Substitutions in a nanobody against an Xcc1710-like protein

The starting design is a nanobody (VHH) modelled against an Xcc1710-like domain-containing protein from Burkholderiales, with its CDR loops gathered around a target helix. All structures and changes in binding described here are computed, not measured. Residues are numbered sequentially along each chain.

Target: MKLQSDPHSGANTITGYGDGYVEINQTPYAHAVLLSSDGAIAEWPVKTFEDLEAGHFSQMIDLKPELILIGTGKRQRFPKPELLKSLITAKIGFEIMDSQAACRTYNILVGEGRQVLLALIVEPN

Starting design: QVQLQESGGGSVQAGGSLRLSCVASGSISSITLMDWYRQAPGKQRELVAGIYRSGMIVYGDFVKGRFTISRDNAKNTVYLQMDSLKPEDTAVYYCAATNYSRRRPSETYWGHGTQVTVSS

In silico complex, binder last:
């Protein structure tokens, strides 16, 4: 099935990023994603930072992530604490940064063998 | 402190090639990512290519296979091989290095840049 003799199987890898897109496993996405290092790539129904609601975070708990990286778009912005309450109560660690920094951090951590969930806002160009 | 020294820029005609080099020195043991960015006049700085300590590689979407990033760990050097150059590639190219630690904020160091000019 695989076209290569030994691709790095099992780990989703960011292969590119820029304004308006993220490329995962060579496939570009122009919308927000939830990306598990060893799981699925899902659409995150968030177009802009201002669309964030508590449910966008509470849904992550059942994934039992070791660490969540939250990419907030073109610049770092901090969600109101009440939106993050479910993650705090569940004692799930998270780091907040701009989306391009989140892509870089995701790849660093995946390269170290860490299990990471990336919640990435991709703002339109 | 990390110091980055770029070289290899210059002028070429469209369709030509250049090879950029970036040598890192100083406190380099904690650097996990080295990147090339570019900035054309009147435009924002944009990612060209990056190479992680793990061996992962990223490219900007405009590269479309024309550029290749590589590294020589013995020399603490990353290279950007730029083929099939177009006038649109004219920019200052910057090397960047990122130090990541879970116990402190990540830090990005920047070189001074090297000019690449592609004429028709």

Binder residues T32 and L33 (CDR1), Y52, S54 and M56 (CDR2), and Y100 (CDR3) cover the target's helical face from R104 to G111. Binder V58 and Y59 run alongside the target strand at T15. In the framework, L47 meets target Y17, while Y37 and D61 hydrogen-bond to target R104 and Y21, respectively. Each mutant is compared with the parent, the best design up to that point.

1. With Y100V and R102Y in CDR3, the binder is predicted to grip the target far worse. In the parent, Y100 lies across target T105, I108 and L109, and R102 sits near the like-charged target R114. The mutant has no reliable placement. Valine may be too small to cover this patch, but the two effects cannot be separated.

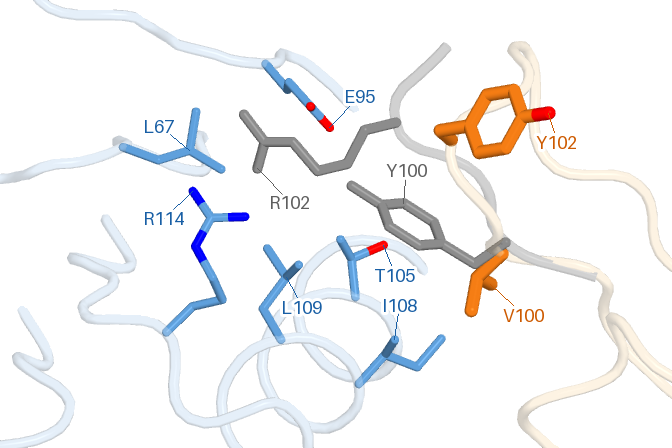
Y100V and R102Y on the parent's pose near target T105, I108, L109 and R114, with old side chains gray, new ones orange and target residues blue. Here and below, any dashes link polar atoms that lie close in one sampled model; a bond that most other predictions lack is treated as absent in the text.

2. Y100L with R102K produces much weaker predicted binding, again without a dependable pose. Lysine keeps the positive charge and leucine is hydrophobic, so the loss of the broad aromatic ring is a plausible, though unisolated, cause.

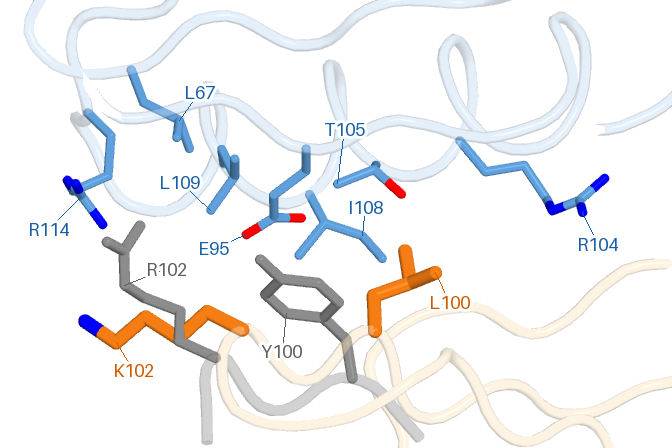
Y100L and R102K on the parent's pose, with target T105, I108, L109 and R114.

3. With Y52G in CDR2, the modelled association seems to deteriorate sharply. Y52 rests against target R104, N107 and I108. Glycine removes the whole side chain, probably leaving a gap over the helix, and the binder's position becomes uncertain.

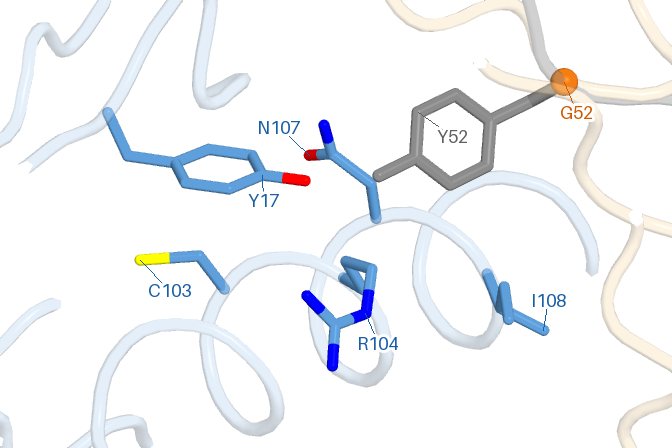
Y52G on the parent's pose, with target R104, N107 and I108.

4. With S54R in CDR2 and R102K, the predicted grip is far worse, and no trustworthy pose emerges. The small S54 sits against target G111, where the lack of a side chain allows a close approach. Arginine may be too bulky there, although R102K could also contribute.

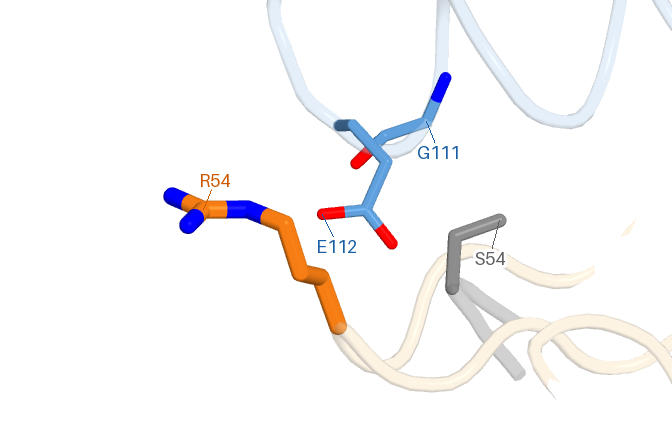
S54R, with target G111 and E112.

5. Y59D in CDR2 with Y100I gives much weaker computed binding and an unresolved placement. Y59 hydrogen-bonds to target T15 backbone to backbone, so aspartate could in principle keep that bond. It might unsettle the local backbone, or isoleucine might cover the helix less well than Y100.

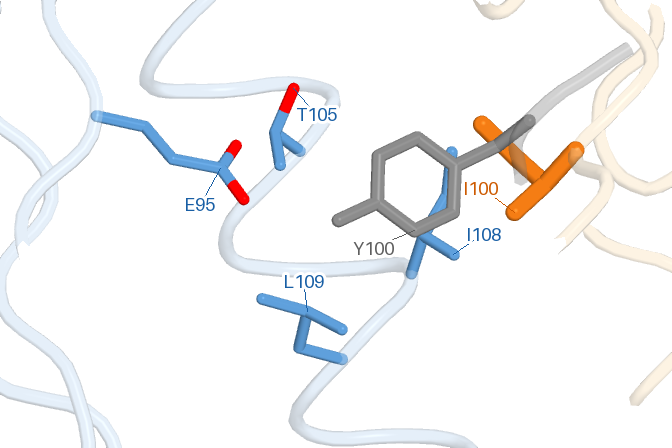
Y100I on the parent's pose, with target T105, I108 and L109.

6. With Y52F, the predicted association deteriorates greatly. Phenylalanine retains the ring that meets target R104, N107 and I108, yet the mutant finds no settled position. Together with Y52G, this suggests that the hydroxyl matters, although the parent's contacts do not show why.

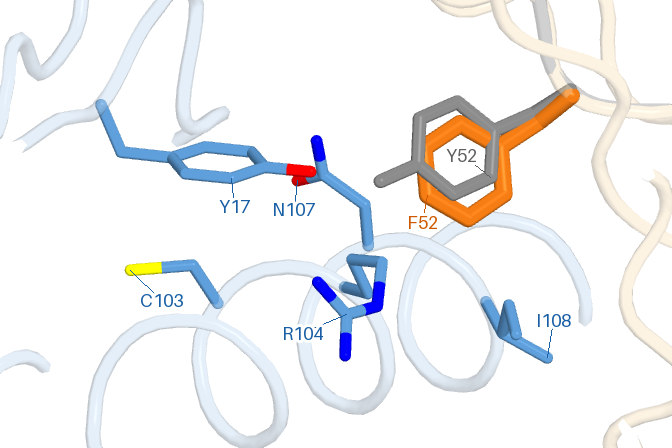
Y52F on the parent's pose, with target R104, N107 and I108.

7. With T32K and L33I in CDR1, the binder is predicted to grip better. K32 keeps threonine's contact with target I108 and adds a salt bridge to E112, as suits a long side chain with a charged tip. I33 keeps leucine's contact with target R104 and also reaches I108. Either or both may account for the gain, and the pair is carried into the new parent.

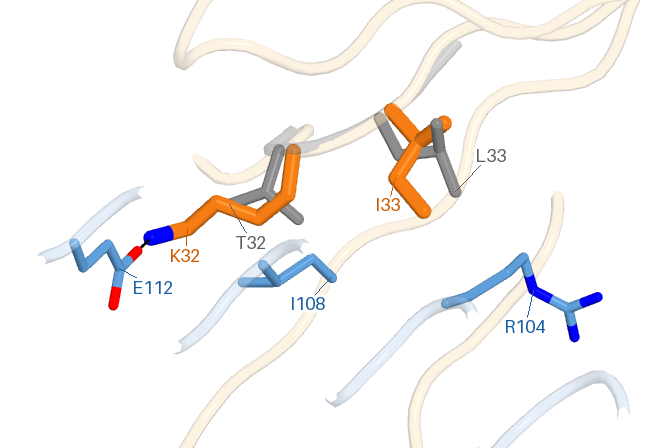
T32K and L33I, with target R104, I108 and E112.

8. I57D in CDR2 produces far weaker predicted binding, with no credible pose. I57 only grazes target T15, so lost contact hardly explains the result. Aspartate is a poor strand former and may disturb the segment that carries binder V58 and Y59.

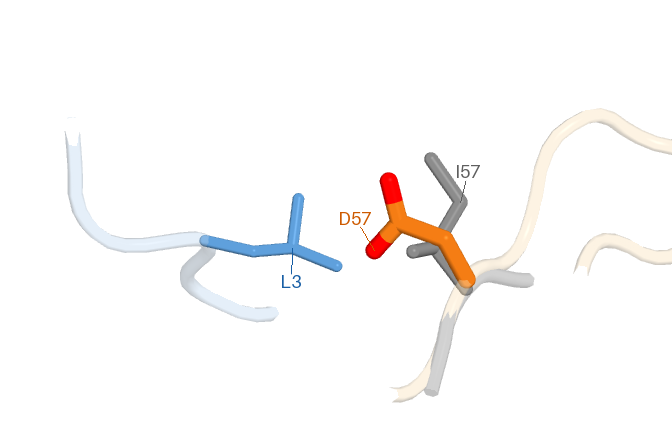
I57D on the parent's pose, with target L3.

9. With I57R and Y100D, the modelled association seems to deteriorate severely, and the binder cannot be placed with confidence. Arginine adds charge beside target T15, while aspartate offers a carboxylate to the hydrophobic I108 and L109. Either could be responsible.

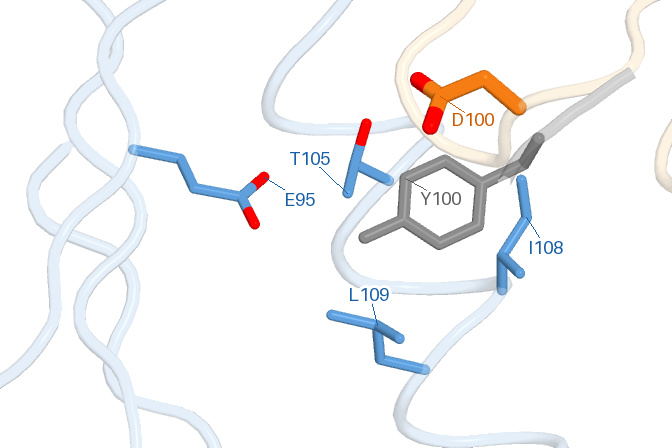
Y100D on the parent's pose, with target T105, I108 and L109.

10. With M56I in CDR2, the predicted grip is far better. I56 retains methionine's contacts with target T13 and N107 but not V110. The hydrogen bonds from binder Y37 to target R104 and from binder D61 to target Y21 also disappear, so the contacts do not explain the gain. The stiffer, β-branched side chain may steady CDR2. This mutant becomes the parent.

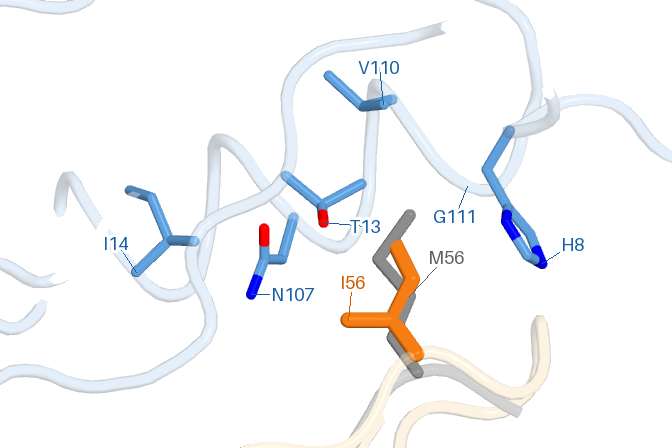
M56I, with target T13, N107 and V110.

11. S30D in CDR1 leaves predicted binding essentially unaltered. Neither serine nor aspartate makes a lasting contact with the target, which probably explains why the added charge is tolerated. The parent is retained.

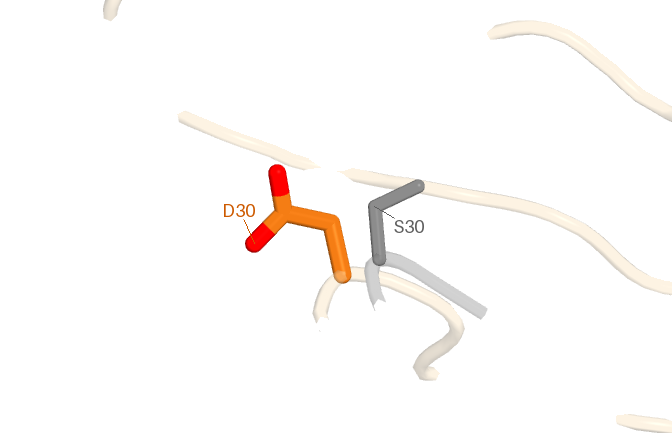
S30D, with no target residue close enough to be drawn.

12. With D35T in CDR1 and I57V, the computed association deteriorates sharply, leaving no reliable pose. In this parent, D35 forms a salt bridge with target R104, while I57 just brushes target I14 and T15. Losing the charge partner for R104 is the likelier cause, but the shortening at 57 is not tested alone.

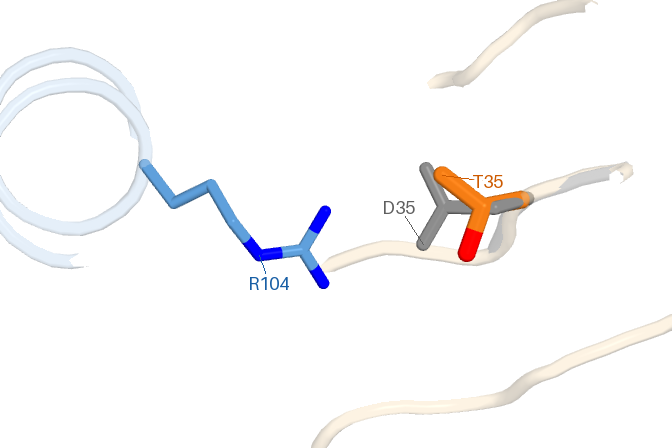
D35T on the parent's pose, with target R104.

13. With I56L, the binder is predicted to grip worse. Leucine still meets target T13 and N107, and binder Y52 gains a hydrogen bond to N107. However, binder Y59 loses its backbone bond to target T15, and binder D61 leaves target Y21. Since isoleucine outperforms both leucine and methionine, branching near the backbone may help align CDR2 with the target strand.

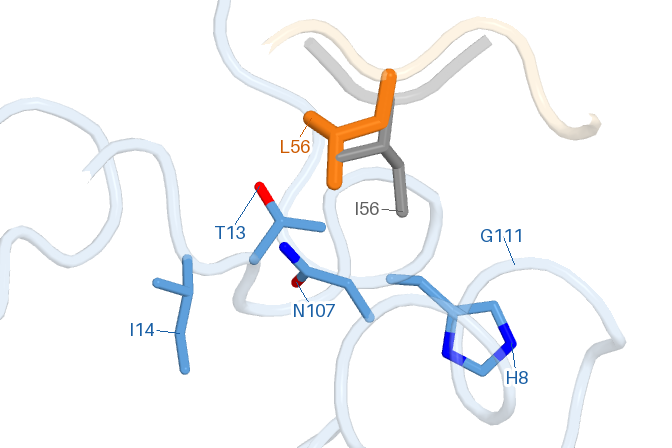
I56L, with target T13, N107 and G111.

14. I33K produces much weaker predicted binding and an uncertain placement. I33 lies against target R104 and I108, as leucine lay against R104 before it. Lysine would bring a positive charge next to the arginine, which is probably unfavorable.

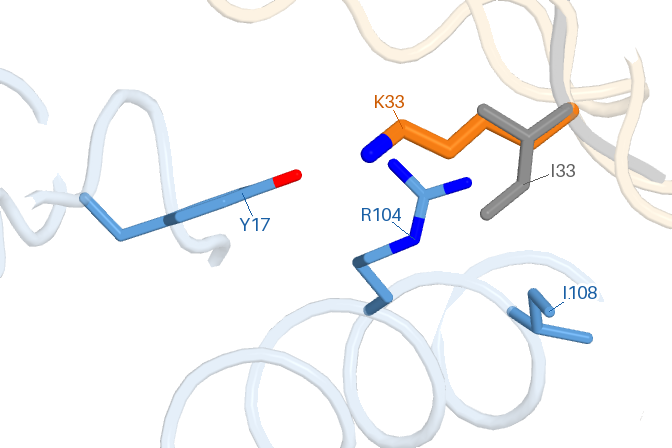
I33K on the parent's pose, with target Y17, R104 and I108.

15. With S54R and Y59F, the modelled association seems to deteriorate greatly. The binder adopts a different pose, in which R54 has no lasting target contact and the backbone of F59 bonds to target K85 instead of T15. Crowding at target G111 would fit both S54R mutants, although each carries a second substitution.

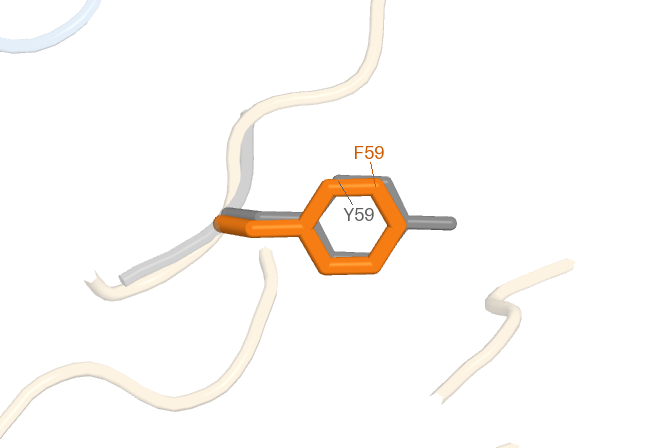
Y59F, with the parent laid onto the mutant's pose and no target residue close enough to be drawn.

16. With R102L, the predicted grip is about the same. In this parent, R102 forms a salt bridge with target E95 but also lies near target R114, whereas leucine makes no persistent contact. The lost attraction and relieved repulsion may cancel. This tolerance points toward Y100 and S54 as the sensitive positions in mutants 1, 2 and 4. R102 is retained.

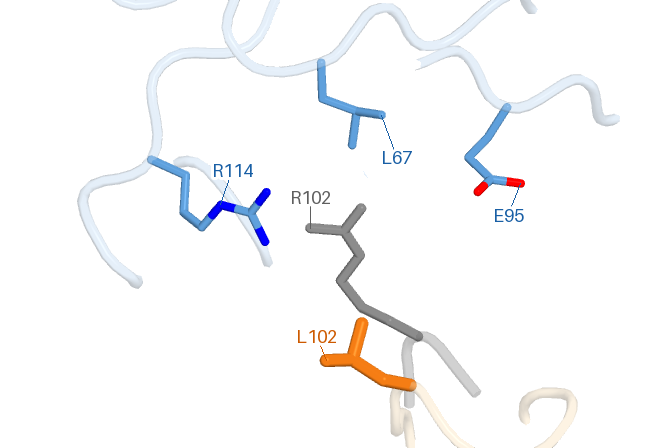
R102L, with target L67, E95 and R114.

The best design overall is mutant 10, which carries T32K, L33I and M56I. It has a confidently modelled interface and is predicted to bind far better than the starting design.

Final design: QVQLQESGGGSVQAGGSLRLSCVASGSISSIKIMDWYRQAPGKQRELVAGIYRSGIIVYGDFVKGRFTISRDNAKNTVYLQMDSLKPEDTAVYYCAATNYSRRRPSETYWGHGTQVTVSS

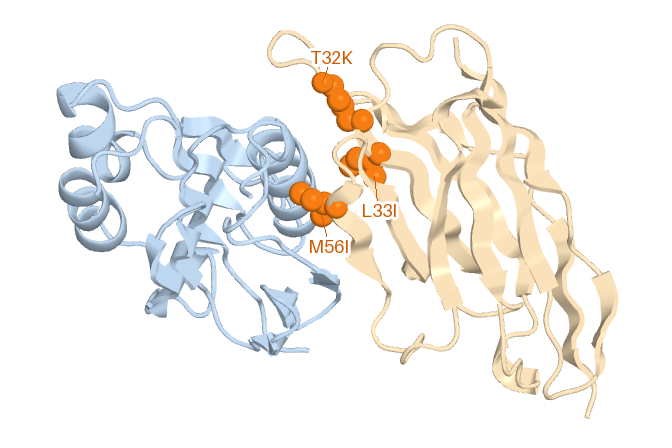
The whole final complex, with the target pale blue, the binder pale orange and the side chains that differ from the start as orange spheres.

The predictions favor a binder that covers the target helix around R104 and I108 while pairing with the strand at T15. On the binder, they favor tyrosine at 52, where even phenylalanine fares badly, and isoleucine at 56, against target T13 and N107. Lysine at 32, reaching target E112, and isoleucine at 33 are favored as a pair. Target R104 is met by binder D35 through a salt bridge and by T98 through a hydrogen bond.

Evidence from double mutants also supports keeping the acidic D35, the small S54, Y59 along the strand, and the aromatic Y100 over target T105, I108 and L109. The predictions disfavor lysine at 33, aspartate at 57 despite that position's slight contact, and probably bulk at 54. Binder positions 30 and 102 appear more permissive, accepting aspartate and leucine, respectively, with little predicted change.